Q: Which surface of the target, a bacterial DUF1565 domain-containing protein, does this nanobody cover?

Target: MRVKQRVDIDVNYDCADSTGTYNLYWQTLDIDFNIEKEVHYVEPSGSCGGNTPCYLTIQEAIDAAGSRATIKIAEGRYYEDLTLSSPKVLTLQGGWDTAFTTRTSNTTVDSLSISSGTVTAEYLICQ

Starting nanobody: EVQLVESGGGVVQPGGSLRLSCVASRIDLSLYSFAWYRQTPGNQRDWLATIYKKGGARYADSVKGRFTVSRDNAKNTVYLQMNSLRPEDTALYYCRDTKHSYWGQGTLVTVSS

A: Mostly loops, around target Pro44, Leu56 and Tyr78, with acidic Glu60, Asp81 and Asp110 alongside. Numbering is sequential along each chain. All structures and binding outcomes here are predictions, with no measurements behind them. Each step mutates the template, the best nanobody so far.

Q: In CDR3, Lys99's backbone hydrogen-bonds to target Glu60. Is Lys99Asp an improvement?

A: No, a predicted regression. No reliable pose emerges, perhaps because Glu60 repels the new acid.

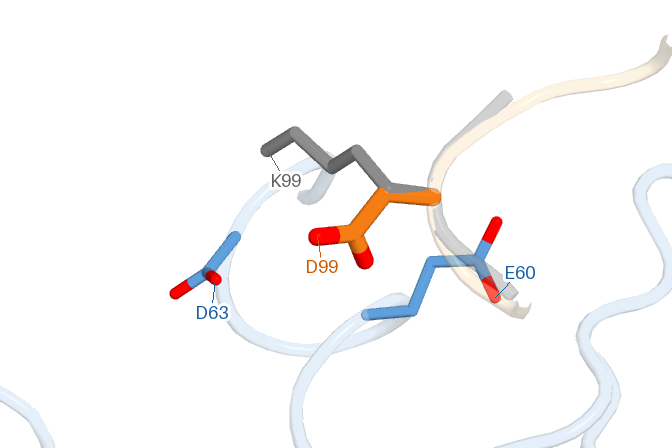
Lys99Asp near target Glu60 and Asp63, with old side chains gray, new ones orange and target residues blue. Throughout, dashed lines are the polar contacts of just the one model drawn; only those that persist from model to model count as bonds in the text.

Q: In CDR2, Lys54 lies against target Tyr79 and salt-bridges to Asp81 and Asp110, while Gly55 grazes Tyr79. Could Lys54His with Gly55Tyr boost binding?

A: No, predicted binding falls sharply, and the pose is uncertain. Lost charge pairing or added bulk could be responsible.

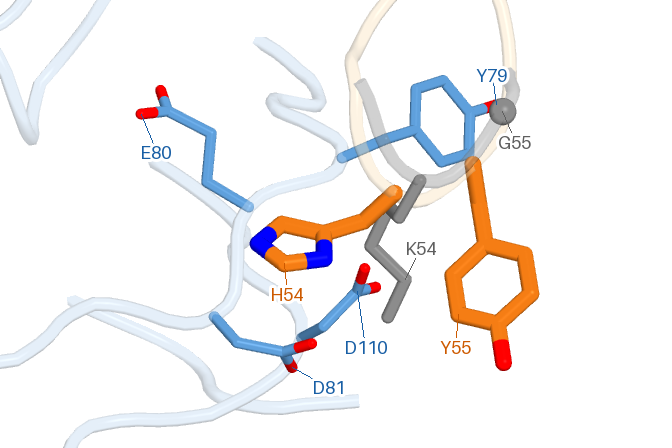
Lys54His and Gly55Tyr, overlaid on the template's pose, near target Tyr79, Asp81 and Asp110.

Q: CDR2's Tyr52 rests against target Thr57, Tyr78, Tyr79 and Glu80. How does Tyr52Gln compare with the template?

A: It is predicted to bind far worse, with no dependable placement. Glutamine probably cannot replace the ring's broad packing surface.

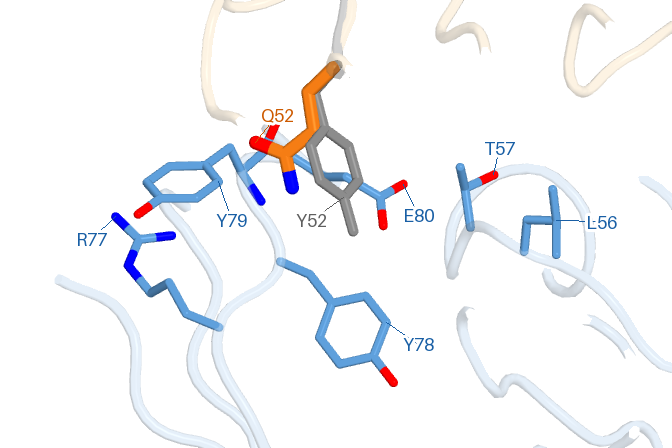
Tyr52Gln, overlaid on the template's pose, near target Thr57 and Tyr78 to Glu80.

Q: Nearby Gly56 brushes target Tyr79. Would Tyr52Ser with Gly56Asp strengthen the grip?

A: No, the modelled grip weakens greatly and the pose is unresolved. Serine likely leaves the ring's space empty, though the aspartate may also matter.

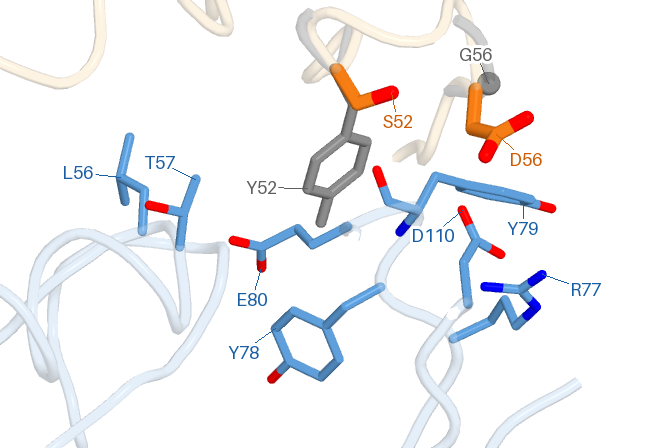
Tyr52Ser and Gly56Asp, overlaid on the template's pose, near target Thr57 and Tyr79.

Q: Lys99 bonds to target Glu60, while CDR3's Ser101 has no lasting contact. Would Lys99Arg with Ser101Asn help or hurt?

A: Neither, in the prediction. Arg99 keeps the backbone bond and adds packing against Glu60, and Asn101 stays unengaged. Preserving the charge seemingly changes little.

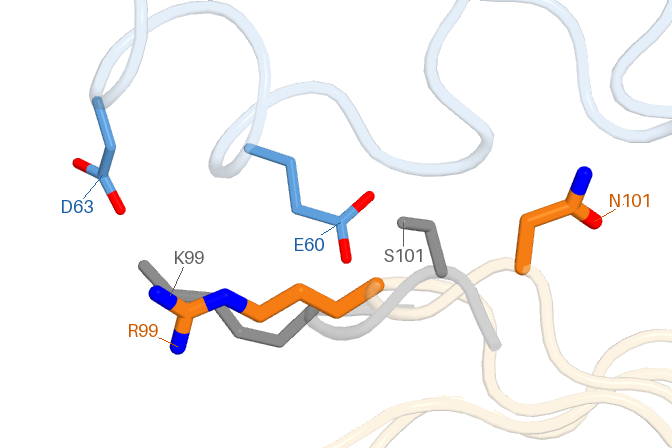
Lys99Arg and Ser101Asn, with target Glu60 and Asp63.

Q: Does Tyr52Asn, replacing the ring against target Thr57 and Tyr78 to Glu80, improve binding?

A: No, it is a large predicted regression, without a trustworthy pose. This shorter amide presumably cannot span the patch either.

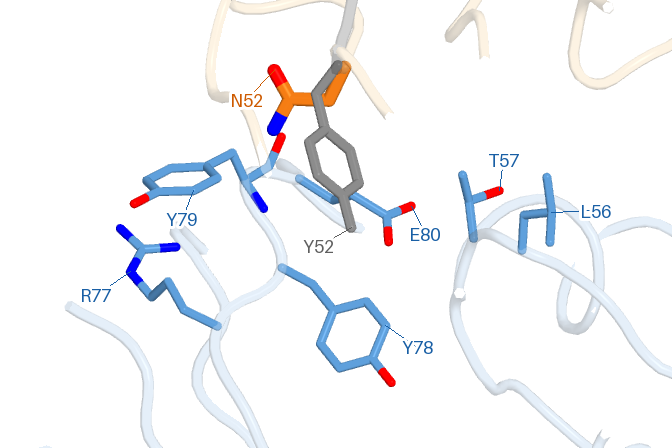
Tyr52Asn, overlaid on the template's pose, near target Thr57 and Tyr78 to Glu80.

Q: CDR2's Arg58 presses on target Pro44 and hydrogen-bonds to Tyr78 and the Glu75 backbone. CDR3's His100 has no stable contact. Could Arg58Asn with His100Tyr boost binding?

A: Yes, predicted binding rises, and this becomes the template. Asn58 trades those contacts for a hydrogen bond to the target's Arg77 backbone, while Tyr100 remains unengaged. A compact amide may fit better, but neither mutation is tested alone.

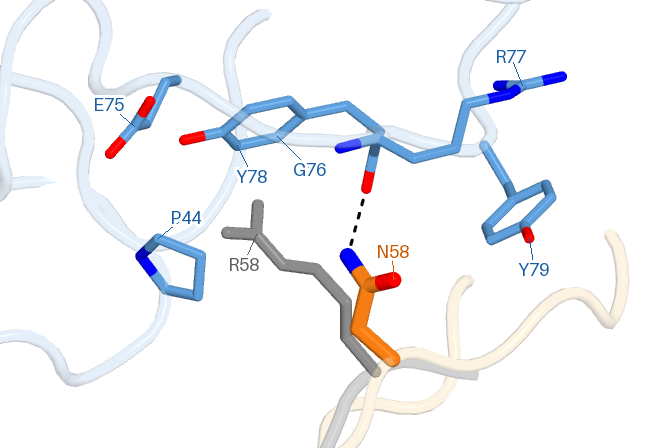
Arg58Asn near target Pro44, Glu75, Arg77 and Tyr78.

Q: CDR1's Ala35 just reaches target Leu56. How does Ala35Phe compare?

A: Its predicted binding is much worse, with no convincing pose. There is probably no room for a ring.

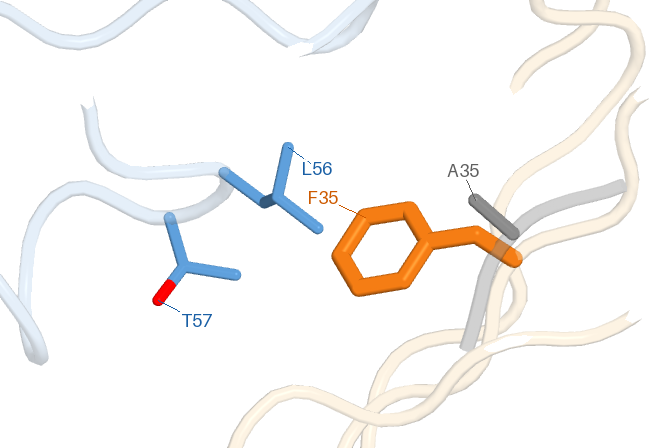
Ala35Phe near target Leu56 and Thr57.

Q: CDR3's Thr98 now sits against target Leu56 and Thr57 and hydrogen-bonds to Glu60. Would Thr98Ser strengthen the grip?

A: Yes, the modelled grip strengthens, and Ser98 joins the template. It retains only the Leu56 packing. Framework Tyr37 gains a hydrogen bond to the target's Pro44 backbone, while Lys54 stops packing against target Asp110. Dropping a methyl may let the nanobody settle differently, though the contacts give no clear explanation.

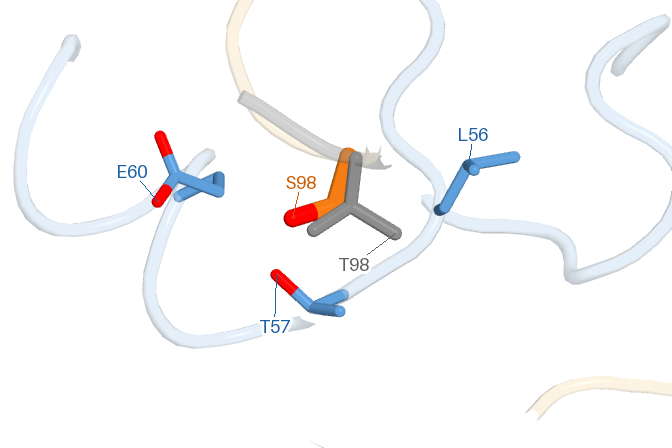
Thr98Ser near target Leu56, Thr57 and Glu60.

Q: Ser98 leans on target Leu56. Would Ser98His help or hurt?

A: It is predicted to hurt badly. His98 packs against target Cys54, Tyr55 and Leu56 and bonds to the Cys54 backbone. However, nanobody Tyr37 loses its Pro44 bond and nanobody Arg96 its Leu56 packing. The larger ring may win local contacts by displacing the rest.

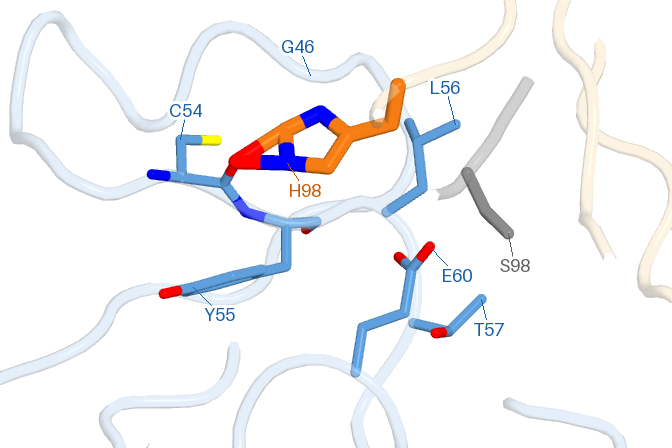
Ser98His near target Cys54, Tyr55 and Leu56.

Q: Ser101 has no persistent target contact. Is Ser101Asn alone an improvement?

A: No, predicted binding is neither better nor worse. Asn101 only skims target Leu56, suggesting a peripheral position.

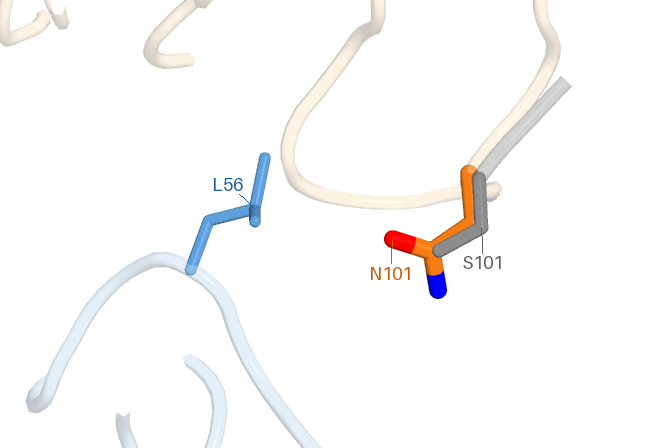
Ser101Asn near target Leu56.

Q: CDR3's Asp97 grazes target Leu56. Could Asp97Ser, together with Ser101Asn at that unengaged position, boost binding?

A: No, predicted binding stays level. Ser97 still grazes Leu56, Asn101 makes no firm contact, and Ser98 loses its Leu56 packing. The charge at 97 appears dispensable.

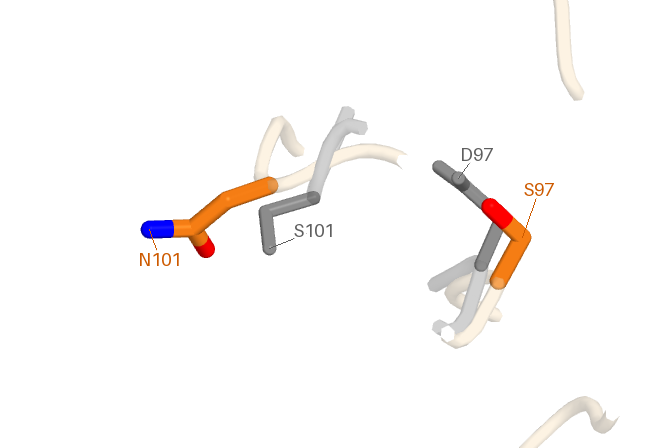
Asp97Ser and Ser101Asn, with no target residue close enough to draw.

Q: CDR1's Ser33 brushes target Thr57, which Tyr52 also covers along with Tyr78 to Glu80. How does Ser33Asn with Tyr52Arg compare?

A: It is expected to bind far worse, and its placement is unreliable. Arginine is large but probably a poor substitute for an aromatic face, though Asn33 may share the blame.

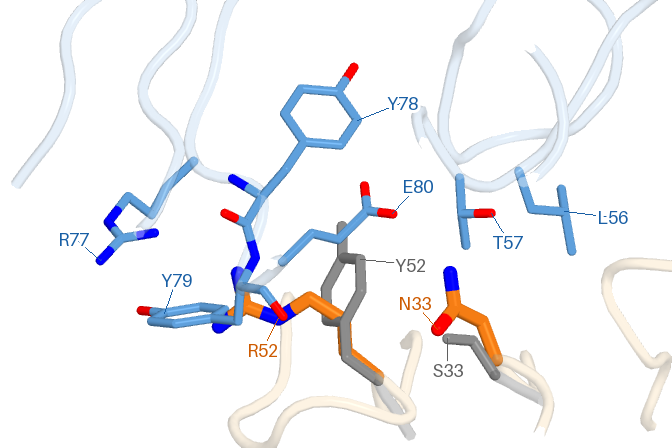
Tyr52Arg and Ser33Asn, overlaid on the template's pose, near target Thr57 and Tyr78 to Glu80.

Q: Ser33 brushes target Thr57, and Lys99 now packs against target Glu60 and forms a salt bridge with it. Would Ser33Ala with Lys99Tyr strengthen the grip?

A: Yes, the predicted grip is stronger, and both enter the template. Ala33 and Tyr99 only graze Thr57 and Glu60, respectively. Nanobody Trp47 and Thr50 gain hydrogen bonds to the target's Pro44 backbone, and Thr50 also packs there, while Tyr37 loses its Pro44 bond and its packing on target Ser45. Better seating around Pro44 may outweigh the lost salt bridge, but neither mutation can be credited alone.

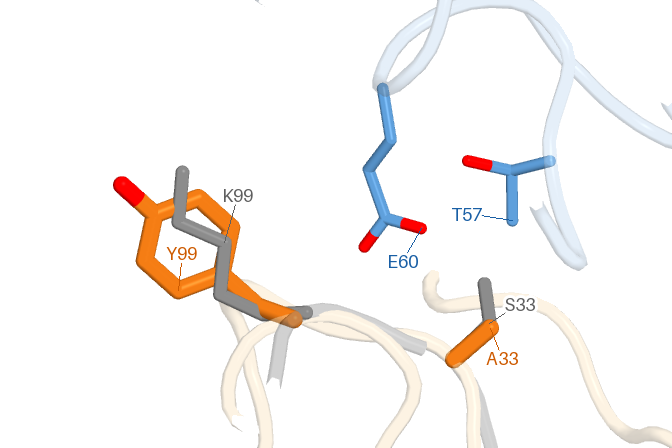
Lys99Tyr and Ser33Ala near target Thr57 and Glu60.

Q: In this template, Asn58 packs against target Pro44 and bonds to the Arg77 backbone, while Ser98 touches target Leu56 and bonds to Glu60. Would Asn58Asp with Ser98Ala help or hurt?

A: They hurt greatly in the prediction. Both keep their packing but lose their hydrogen bonds, and Thr50 no longer packs against Pro44. Each mutation removes a hydrogen-bond donor, so either could be responsible.

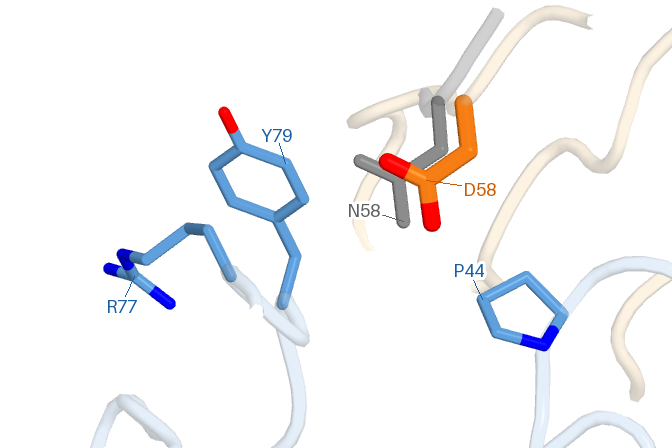
Asn58Asp near target Pro44, Arg77 and Tyr79.

Q: Is Asn58Glu alone, at that same contact with target Pro44 and Arg77, an improvement?

A: No, a large predicted regression. Glu58 merely skims Arg77, and Thr50 loses its Pro44 packing, although Tyr37 regains packing on target Ser45. Like aspartate, glutamate probably fails to supply the donor that the target backbone accepts.

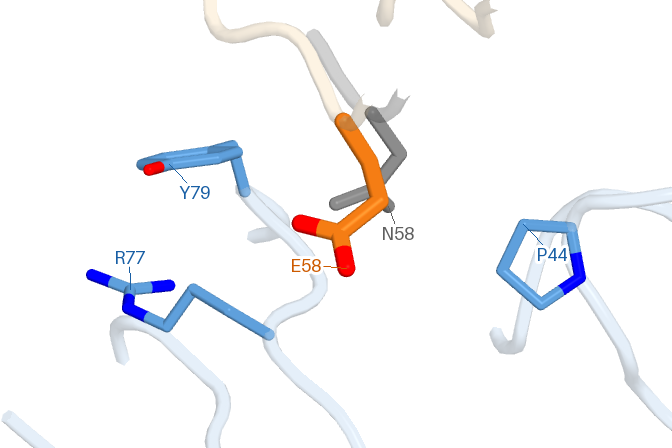
Asn58Glu near target Pro44, Arg77 and Tyr79.

Q: CDR2's Thr50 touches target Pro44 and bonds to its backbone, and Tyr52 covers target Thr57 and Tyr78 to Glu80. Could Thr50Pro with Tyr52Asp boost binding?

A: No, predicted binding drops steeply, with no credible pose. Proline cannot donate a hydrogen bond, and aspartate replaces the ring with an acid near Glu80. Either could explain it.

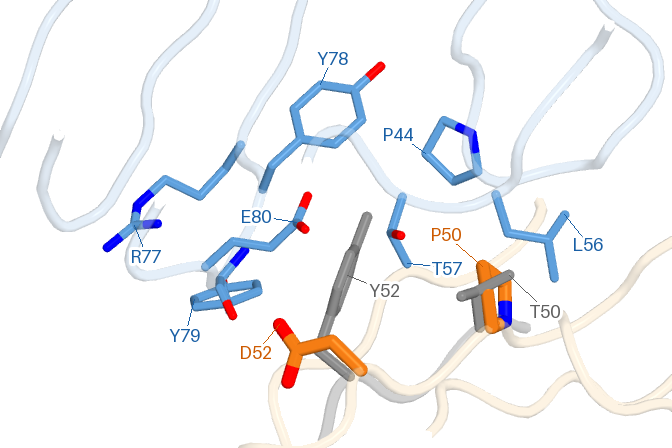
Tyr52Asp and Thr50Pro, overlaid on the template's pose, near target Pro44, Thr57 and Tyr78 to Glu80.

Q: Which design comes out best?

A: The one carrying Ser33Ala, Arg58Asn, Thr98Ser, Lys99Tyr and His100Tyr. It is predicted to bind far better than the start, with a confidently modelled interface.

Final nanobody: EVQLVESGGGVVQPGGSLRLSCVASRIDLSLYAFAWYRQTPGNQRDWLATIYKKGGANYADSVKGRFTVSRDNAKNTVYLQMNSLRPEDTALYYCRDSYYSYWGQGTLVTVSS

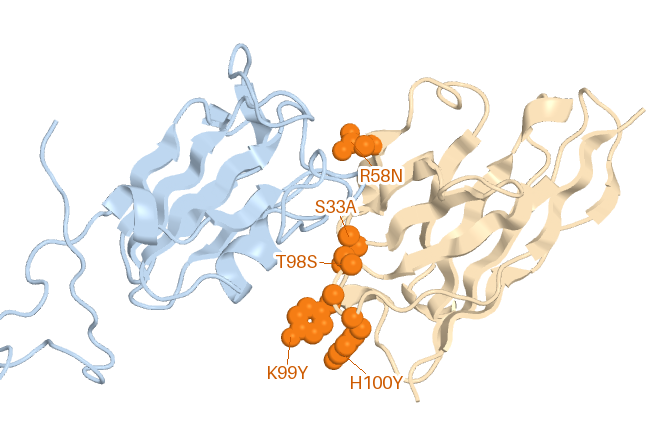
The final complex, with the target pale blue, the nanobody pale orange and mutated side chains as orange spheres.

Q: What does this target want from a binder?

A: The predictions favor keeping Tyr52's ring against target Thr57 and Tyr78 to Glu80, and Lys54's charge beside target Asp81 and Asp110, although Lys54 is never changed alone. Nanobody Tyr37, Trp47 and Thr50 hydrogen-bond to the backbone of the target's Pro44 and Ser45. Position 58 suits a neutral amide that bonds to the target's Arg77 backbone, and 98 suits a small hydroxyl side chain beside target Leu56 and Glu60. Position 99 need not be positive, and 97 and 101 tolerate the small polar swaps tried.

The predictions disfavor replacing Tyr52 with nonaromatic polar residues, adding bulk at 35 or 98, and placing acids at 58 or 99.